# Designing a minibinder against anaphase-promoting complex subunit 10

The target is subunit 10 of the Schizosaccharomyces pombe anaphase-promoting complex, a ubiquitin ligase that controls mitosis. The binding site combines strands bearing charged and hydrophobic side chains with largely polar loops.

Target sequence: MAQIRQEALKKQKSETQKSTEGFVDIGNLAQWTCSSEKSGFPIRLVRDDNIDTYWQSDGSQPHTIHIKFVKRVSIKYVSMYLQYTLDESYTPSTLRISAGTGFQDLEIVTTVQVEEPTGWVHVPVGDFGRNGLLDVHLIQIKILANHQSGKDSHVRLIKIYAPEIEQPAIAVDEIPYTSLQFISRNQLR

The starting binder, helical and 92 residues long: NNYKNMSPAERKKFKKEMYKNFQDNYKKGTALLAKARKDPKYSKQLVEDLEDILIMIQAILSRGLNESLLSDNLDDILEQTKEIFDEFAALQ

Structure prediction before any mutation:
Amino acid sequence: MAQIRQEALKKQKSETQKSTEGFVDIGNLAQWTCSSEKSGFPIRLVRDDNIDTYWQSDGSQPHTIHIKFVKRVSIKYVSMYLQYTLDESYTPSTLRISAGTGFQDLEIVTTVQVEEPTGWVHVPVGDFGRNGLLDVHLIQIKILANHQSGKDSHVRLIKIYAPEIEQPAIAVDEIPYTSLQFISRNQLR
Amino acid sequence: NNYKNMSPAERKKFKKEMYKNFQDNYKKGTALLAKARKDPKYSKQLVEDLEDILIMIQAILSRGLNESLLSDNLDDILEQTKEIFDEFAALQ
């Protein structure tokens, strides 16, 4: 357990320097819910692209955030903007990410320790999937502990990174121009 | 709890007692978890609740007992621990 936690911390620090080039945030394709929220600090604030706002929990630990996609997606990063210098005891320190098709089949992907973060924390969940990507319908982020043993948590932004999907002309070139039109007319019959 | 109103000597004694309490709960919980993972009468949710509280206790033990925990968060964690252990006991 200590060795796995240590390895996760080293990997996380290495990944914070990595560019998210070639990936796009698909968080707008999901429904976002949480276990609790303080009035004025709802979960939607993690999606407003504003590092000065935050969701704040208002219930018992552990705090949970659920991110539900209508269709299966393939993701590389679950990324959270955390600012220890501002949030102090509200800053998460132990996070567990689980994934599945629904609540009944959630399985643990990884548990990470985050030490005094001052910006984006990129959790490379794709490393636990196939071909560098994790296939999911539902992501659960569980906050099990905060820095300084704090009770309520702040999270300022969350992004879900997936490969930038491009429909290149190559796919059209694989189907000759006349064949594409022929196939479409034939199928509509 | 009444931690904020304690004298320095009372706080020192209280910290020692609480640290021992968390150590004992961690030992009891890890033994229970090993047994519970093998026994289908314990629901997946109950096993997960035990796993979660043990992670929370471990975090406390590794960081030490600080003022924020002792004044603001302690009662909630102790109550959750008791509720989880009572639920396991009721099923034995």

All structures and binding effects here come from prediction, not from laboratory experiments. Each round mutates the binder's parent sequence, meaning the best design so far.

## Round 1

Problem: Binder Glu51, in helix 2, only grazes target Arg96. What follows from shortening glutamate 51 to aspartate?

Solution: The mutant comes out slightly ahead in the prediction and becomes the parent sequence. Asp51 forms a salt bridge with target Arg96, probably because the shorter side chain positions its charge better.

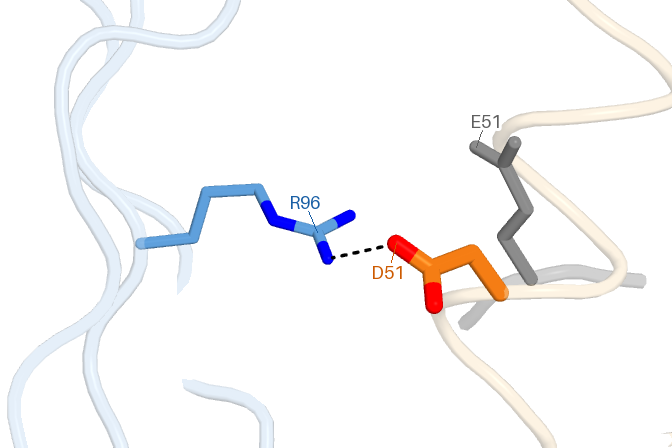
Glutamate 51 to aspartate beside target Arg96, with the old side chain gray, the new orange and the target blue. Each close-up shows one of several predicted models, with close polar atoms joined by dashes; the text counts only contacts that most of the models share.

## Round 2

Problem: Binder Lys44 bonds to target Glu107 and the Leu106 backbone, Asp51 and Asp52 pair with target Arg96, and Asp52 also meets target Lys142 and Leu144. What happens on mutating lysine 44, aspartate 51 and aspartate 52 to tyrosine, and noncontacting isoleucine 60 to histidine?

Solution: The set is predicted to be very damaging, leaving no reliable binding arrangement. Lost charge pairing is a plausible cause, though no single mutation can be blamed.

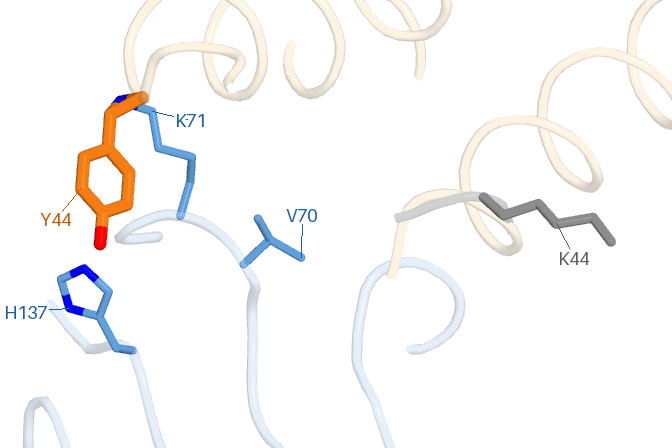
Lysine 44 to tyrosine, binders superimposed, with target Val70, Lys71 and His137.

## Round 3

Problem: The binder's loop residue Asn66 hydrogen-bonds to the target's Gln148 backbone. Does changing asparagine 66 to aspartate matter?

Solution: The mutation is predicted to be harmless, but is not kept. The bond disappears, perhaps offset by new contacts such as binder Ser68 with target Ser149.

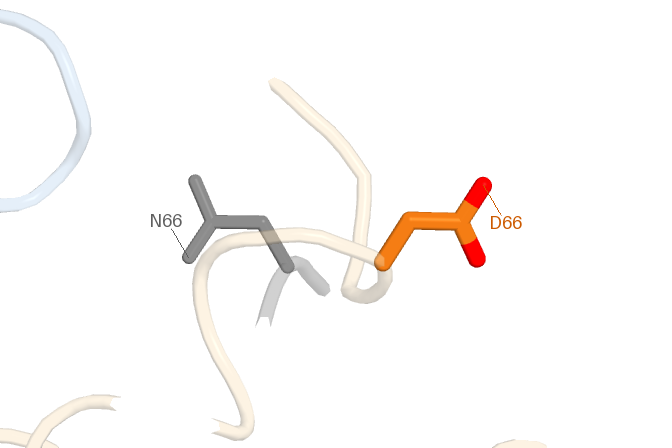
Asparagine 66 to aspartate, with the binders superimposed.

## Round 4

Problem: Binder Arg63 forms a salt bridge with target Glu115. What comes of arginine 63 to glutamate, alongside asparagine 21 to glutamine and asparagine 25 to aspartate at noncontacting helix 1 positions?

Solution: Together they are predicted to be helpful, and all carry forward. Glu63 lies against target Gln148 and hydrogen-bonds to its backbone. The other two stay off the interface, making Glu63 a plausible but unproven contributor.

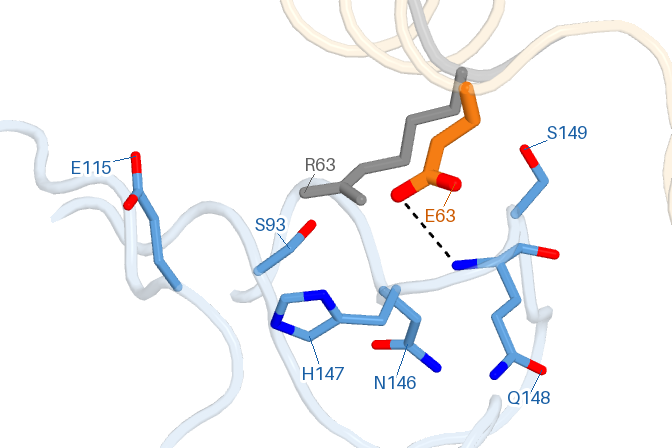
Arginine 63 to glutamate, with target Glu115, His147, Gln148 and Ser149.

## Round 5

Problem: Binder Glu63 now links helix 2 to target Gln148. How does glutamate 63 to serine fare?

Solution: It falls far behind in the prediction, and the binder's placement becomes uncertain. A small, uncharged side chain may be unable to engage this target loop.

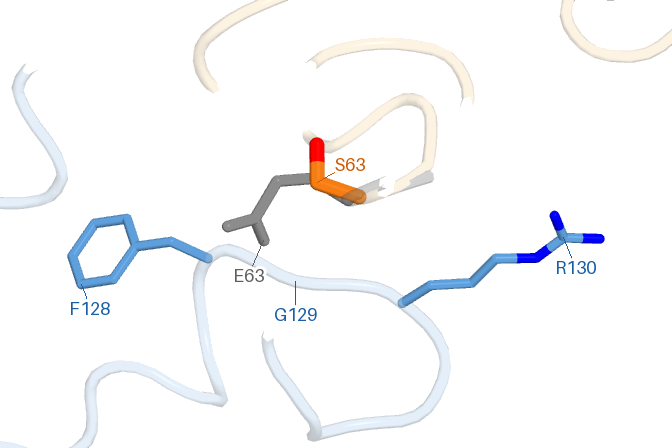
Glutamate 63 to serine, binders superimposed, with target Phe128, Gly129 and Arg130.

## Round 6

Problem: In helix 2, Asp52 pairs with target Arg96 and Lys142, Ile60 brushes target Ser149, and Glu63 holds target Gln148. What about aspartate 52 to serine, isoleucine 60 to leucine and glutamate 63 to methionine?

Solution: This combination is predicted to be very harmful. No convincing complex emerges, possibly because acidic side chains vanish from both the strand-facing and loop-facing parts of the helix.

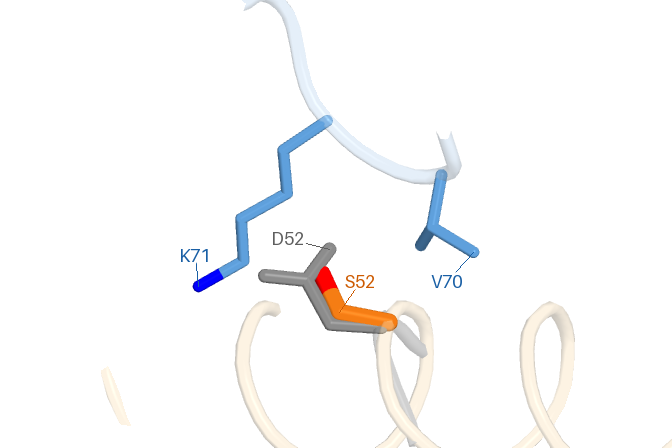
Aspartate 52 to serine, binders superimposed, with target Val70 and Lys71.

## Round 7

Problem: Helix 2 takes valine 47 to isoleucine and serine 62 to alanine, while helix 3 takes serine 71 to glycine and glutamate 87 to lysine. None of the old residues consistently touches the target. Does anything change?

Solution: The group is predicted to be slightly advantageous and enters the parent sequence. The new residues also stay off the target, so contacts do not explain the gain.

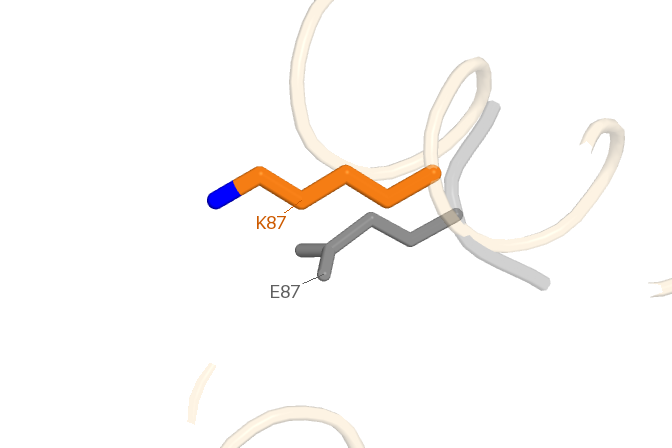
Glutamate 87 to lysine on the binder.

## Round 8

Problem: Binder Glu63 rests on target Gln148 and bonds to its backbone. What does glutamate 63 to aspartate do?

Solution: The prediction puts it level with the parent sequence, which stays. Asp63 still rests on target Gln148 and bonds to target Ser149 instead, suggesting that either acid suits this loop.

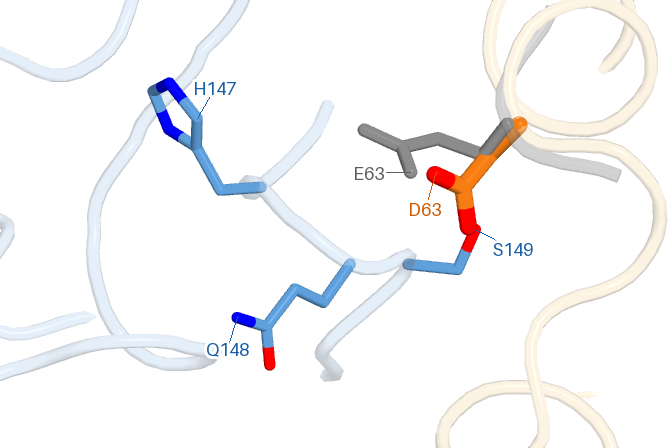
Glutamate 63 to aspartate, with target His147, Gln148 and Ser149.

## Round 9

Problem: Binder Glu63 holds target Gln148, while Asn73 in helix 3 engages target Gln61, Ser149, Gly150 and Lys151. What results from glutamate 63 to lysine and asparagine 73 to histidine, plus asparagine 2 to lysine and asparagine 5 to glycine away from the interface?

Solution: These mutations are predicted to be tolerated, but are not adopted. His73 keeps its target partners except Ser149, which Lys63 skims. New bonds from binder Asn66 and Ser68 to that loop may compensate, so position 63 apparently need not be acidic.

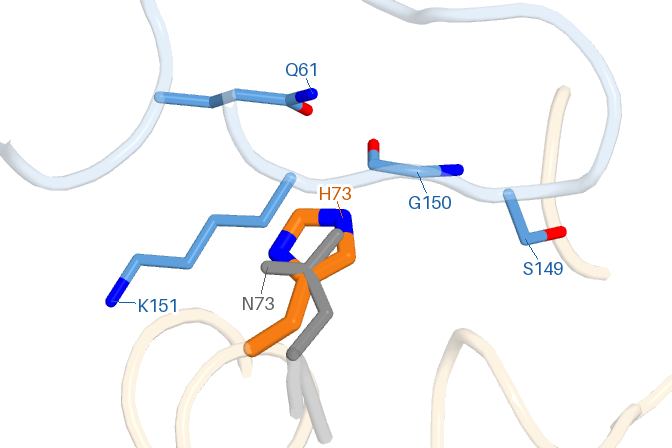
Asparagine 73 to histidine, with target Gln61, Ser149, Gly150 and Lys151.

## Round 10

Problem: Asparagine 1 to serine, lysine 4 to alanine, asparagine 5 to glycine and leucine 33 to phenylalanine alter noncontacting residues in the opening loop and helix 1. Where does this design land?

Solution: It comes out about even in the prediction, and the parent sequence stands. Phe33 grazes target Arg5, and helix 1 meets target Met1 and Ala2, apparently to little benefit.

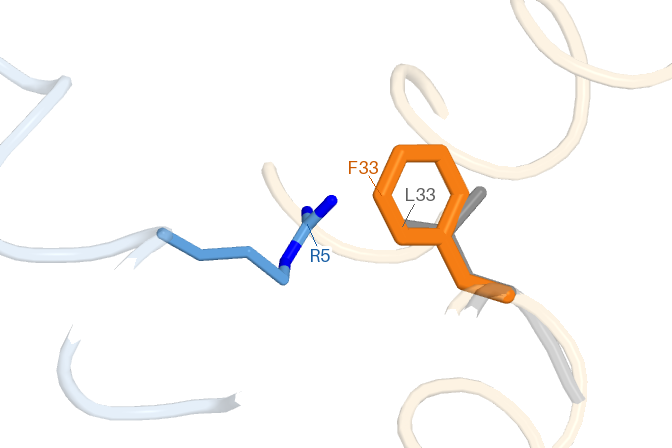
Leucine 33 to phenylalanine, binders superimposed, with target Arg5.

## Round 11

Problem: Binder Lys44 pairs with target Glu107 and Asp51 with target Arg96; Ile60 brushes target Ser149, and Gln80 bonds to the target's Gln61 backbone. How do lysine 44 to phenylalanine, aspartate 51 to tyrosine, isoleucine 60 to histidine and glutamine 80 to histidine fare?

Solution: They come out far behind in the prediction, with no dependable placement on the target. As in round 2, trading salt bridges for aromatic rings may be responsible, here even with binder Asp52 intact.

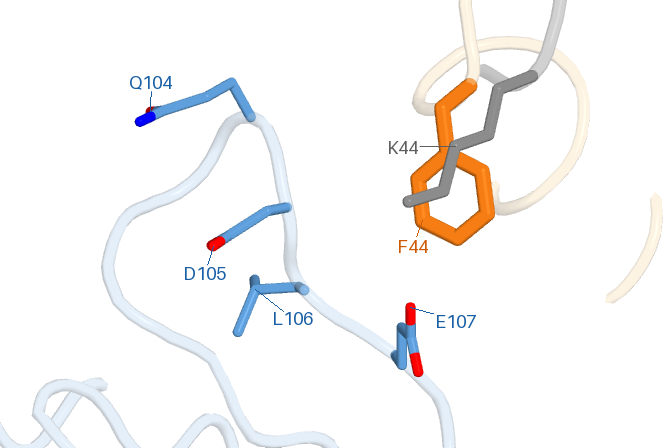
Lysine 44 to phenylalanine, with target Gln104, Asp105, Leu106 and Glu107.

## Round 12

Problem: Binder Asn66 bonds to the target's Gln148 backbone, and Ile60 skims target Ser149. What follows from asparagine 66 to glycine and isoleucine 60 to leucine, with glutamine 58 to lysine and glycine 71 to serine outside the interface?

Solution: The set is predicted to be slightly harmful. Leu60 still skims target Ser149, but Gly66 loses the bond and binder Glu63 shifts its packing from target Gln148 to His147. Round 3 tolerates losing that bond, so added loop flexibility or another mutation may be the cause.

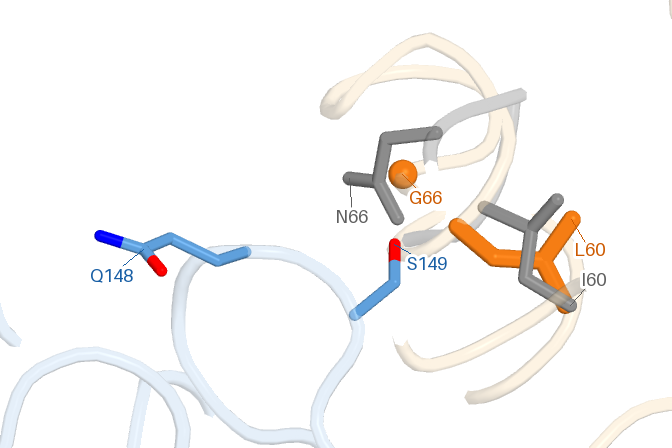
Asparagine 66 to glycine and isoleucine 60 to leucine, with target Gln148 and Ser149.

## Round 13

Problem: Binder Asn66 bonds to target Gln148, Asn73 to target Gln61, Ser149 and Gly150, and Gln80 to target Gln61. What about asparagine 66 to phenylalanine, asparagine 73 to arginine and glutamine 80 to serine?

Solution: The prediction puts this design far behind. Phe66 lies against target Gln148 and Ser149, and Arg73 keeps the old partners, but Ser80 loses contact. That loss or the added bulk could be responsible.

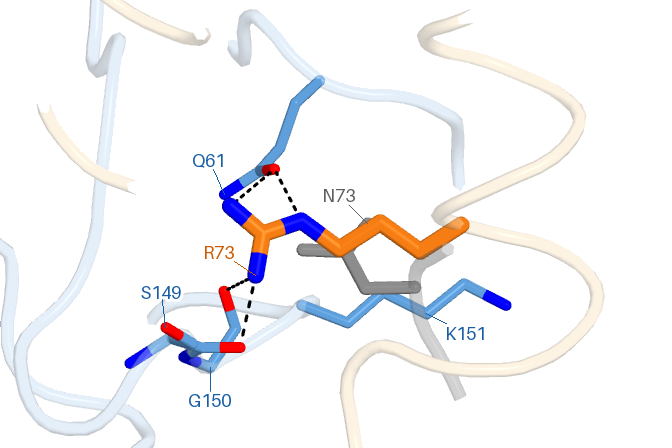
Asparagine 73 to arginine, with target Gln61, Ser149, Gly150 and Lys151.

## Round 14

Problem: Binder Asp52 pairs with target Arg96 and Lys142, Asp76 bonds to target Ser60 and Lys151, and Gly64 and Ser68 brush the target's Ser149 loop. What comes of aspartate 52 to glutamate, glycine 64 to tyrosine, serine 68 to tyrosine and aspartate 76 to histidine?

Solution: Together they are predicted to be strongly damaging. Glu52 keeps its salt bridges, whereas His76 loses the pairing with target Lys151. The tyrosines meet target Arg5 and Ser149, and the binder shifts, releasing target Gln148, perhaps because the rings crowd that loop.

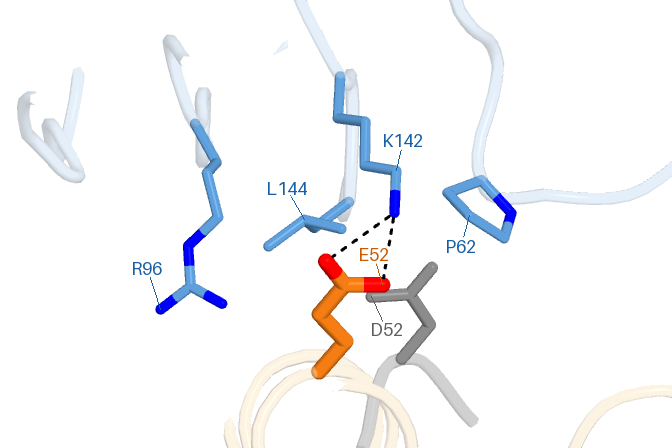
Aspartate 52 to glutamate, with target Pro62, Arg96, Lys142 and Leu144.

## Round 15

Problem: Consider lysine 15 to alanine, isoleucine 53 to valine, asparagine 66 to threonine and leucine 74 to alanine. Only Asn66 has a steady target contact, the Gln148 backbone. What is the effect?

Solution: The mutations are predicted to be harmless, and the parent sequence remains. Thr66 makes no lasting contact, again suggesting that this bond is dispensable.

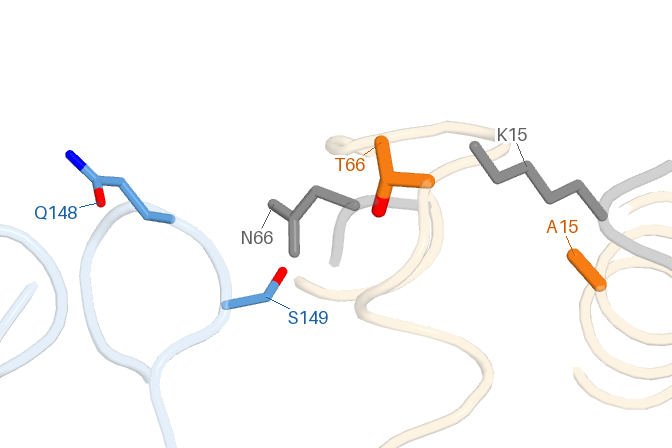
Asparagine 66 to threonine and lysine 15 to alanine, with target Gln148 and Ser149.

## What the target wants

The best design carries the mutations of rounds 1, 4 and 7, and comes out far ahead of the start in the prediction, with a confidently modelled interface.

Its sequence: NNYKNMSPAERKKFKKEMYKQFQDDYKKGTALLAKARKDPKYSKQLIEDLDDILIMIQAILAEGLNESLLGDNLDDILEQTKEIFDKFAALQ

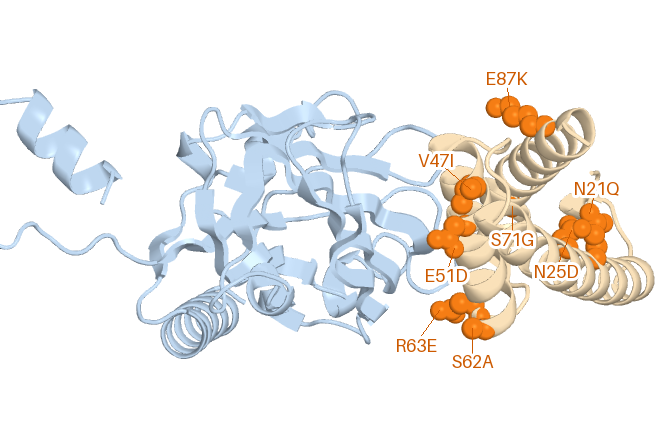
The whole complex, target pale blue and binder pale orange, with side chains that differ from the start as orange spheres.

Along the target's strands, the predictions favor complementary charges on helix 2: Lys44 for target Glu107, Asp51 for target Arg96, and Asp52 for target Arg96 and Lys142. Beside them, the binder's hydrophobic Ile55 and Met56 cover target Leu144, though neither is varied here.

At the target's loops, the predictions favor polar partners. Binder position 63 takes glutamate or aspartate against target Gln148, and tolerates lysine in one combination. On helix 3, Asn73, Asp76 and Gln80 bond to the target loops around Gln61 and Gly150, with histidine also tolerated at 73. Binder position 66 accepts asparagine, aspartate or threonine.

The clearest thing to avoid is serine at binder position 63. On evidence from combined mutations only, the predictions also disfavor aromatic rings replacing the salt bridges, loss of Asp52 or Gln80, and bulky residues around the binder loop between helices 2 and 3.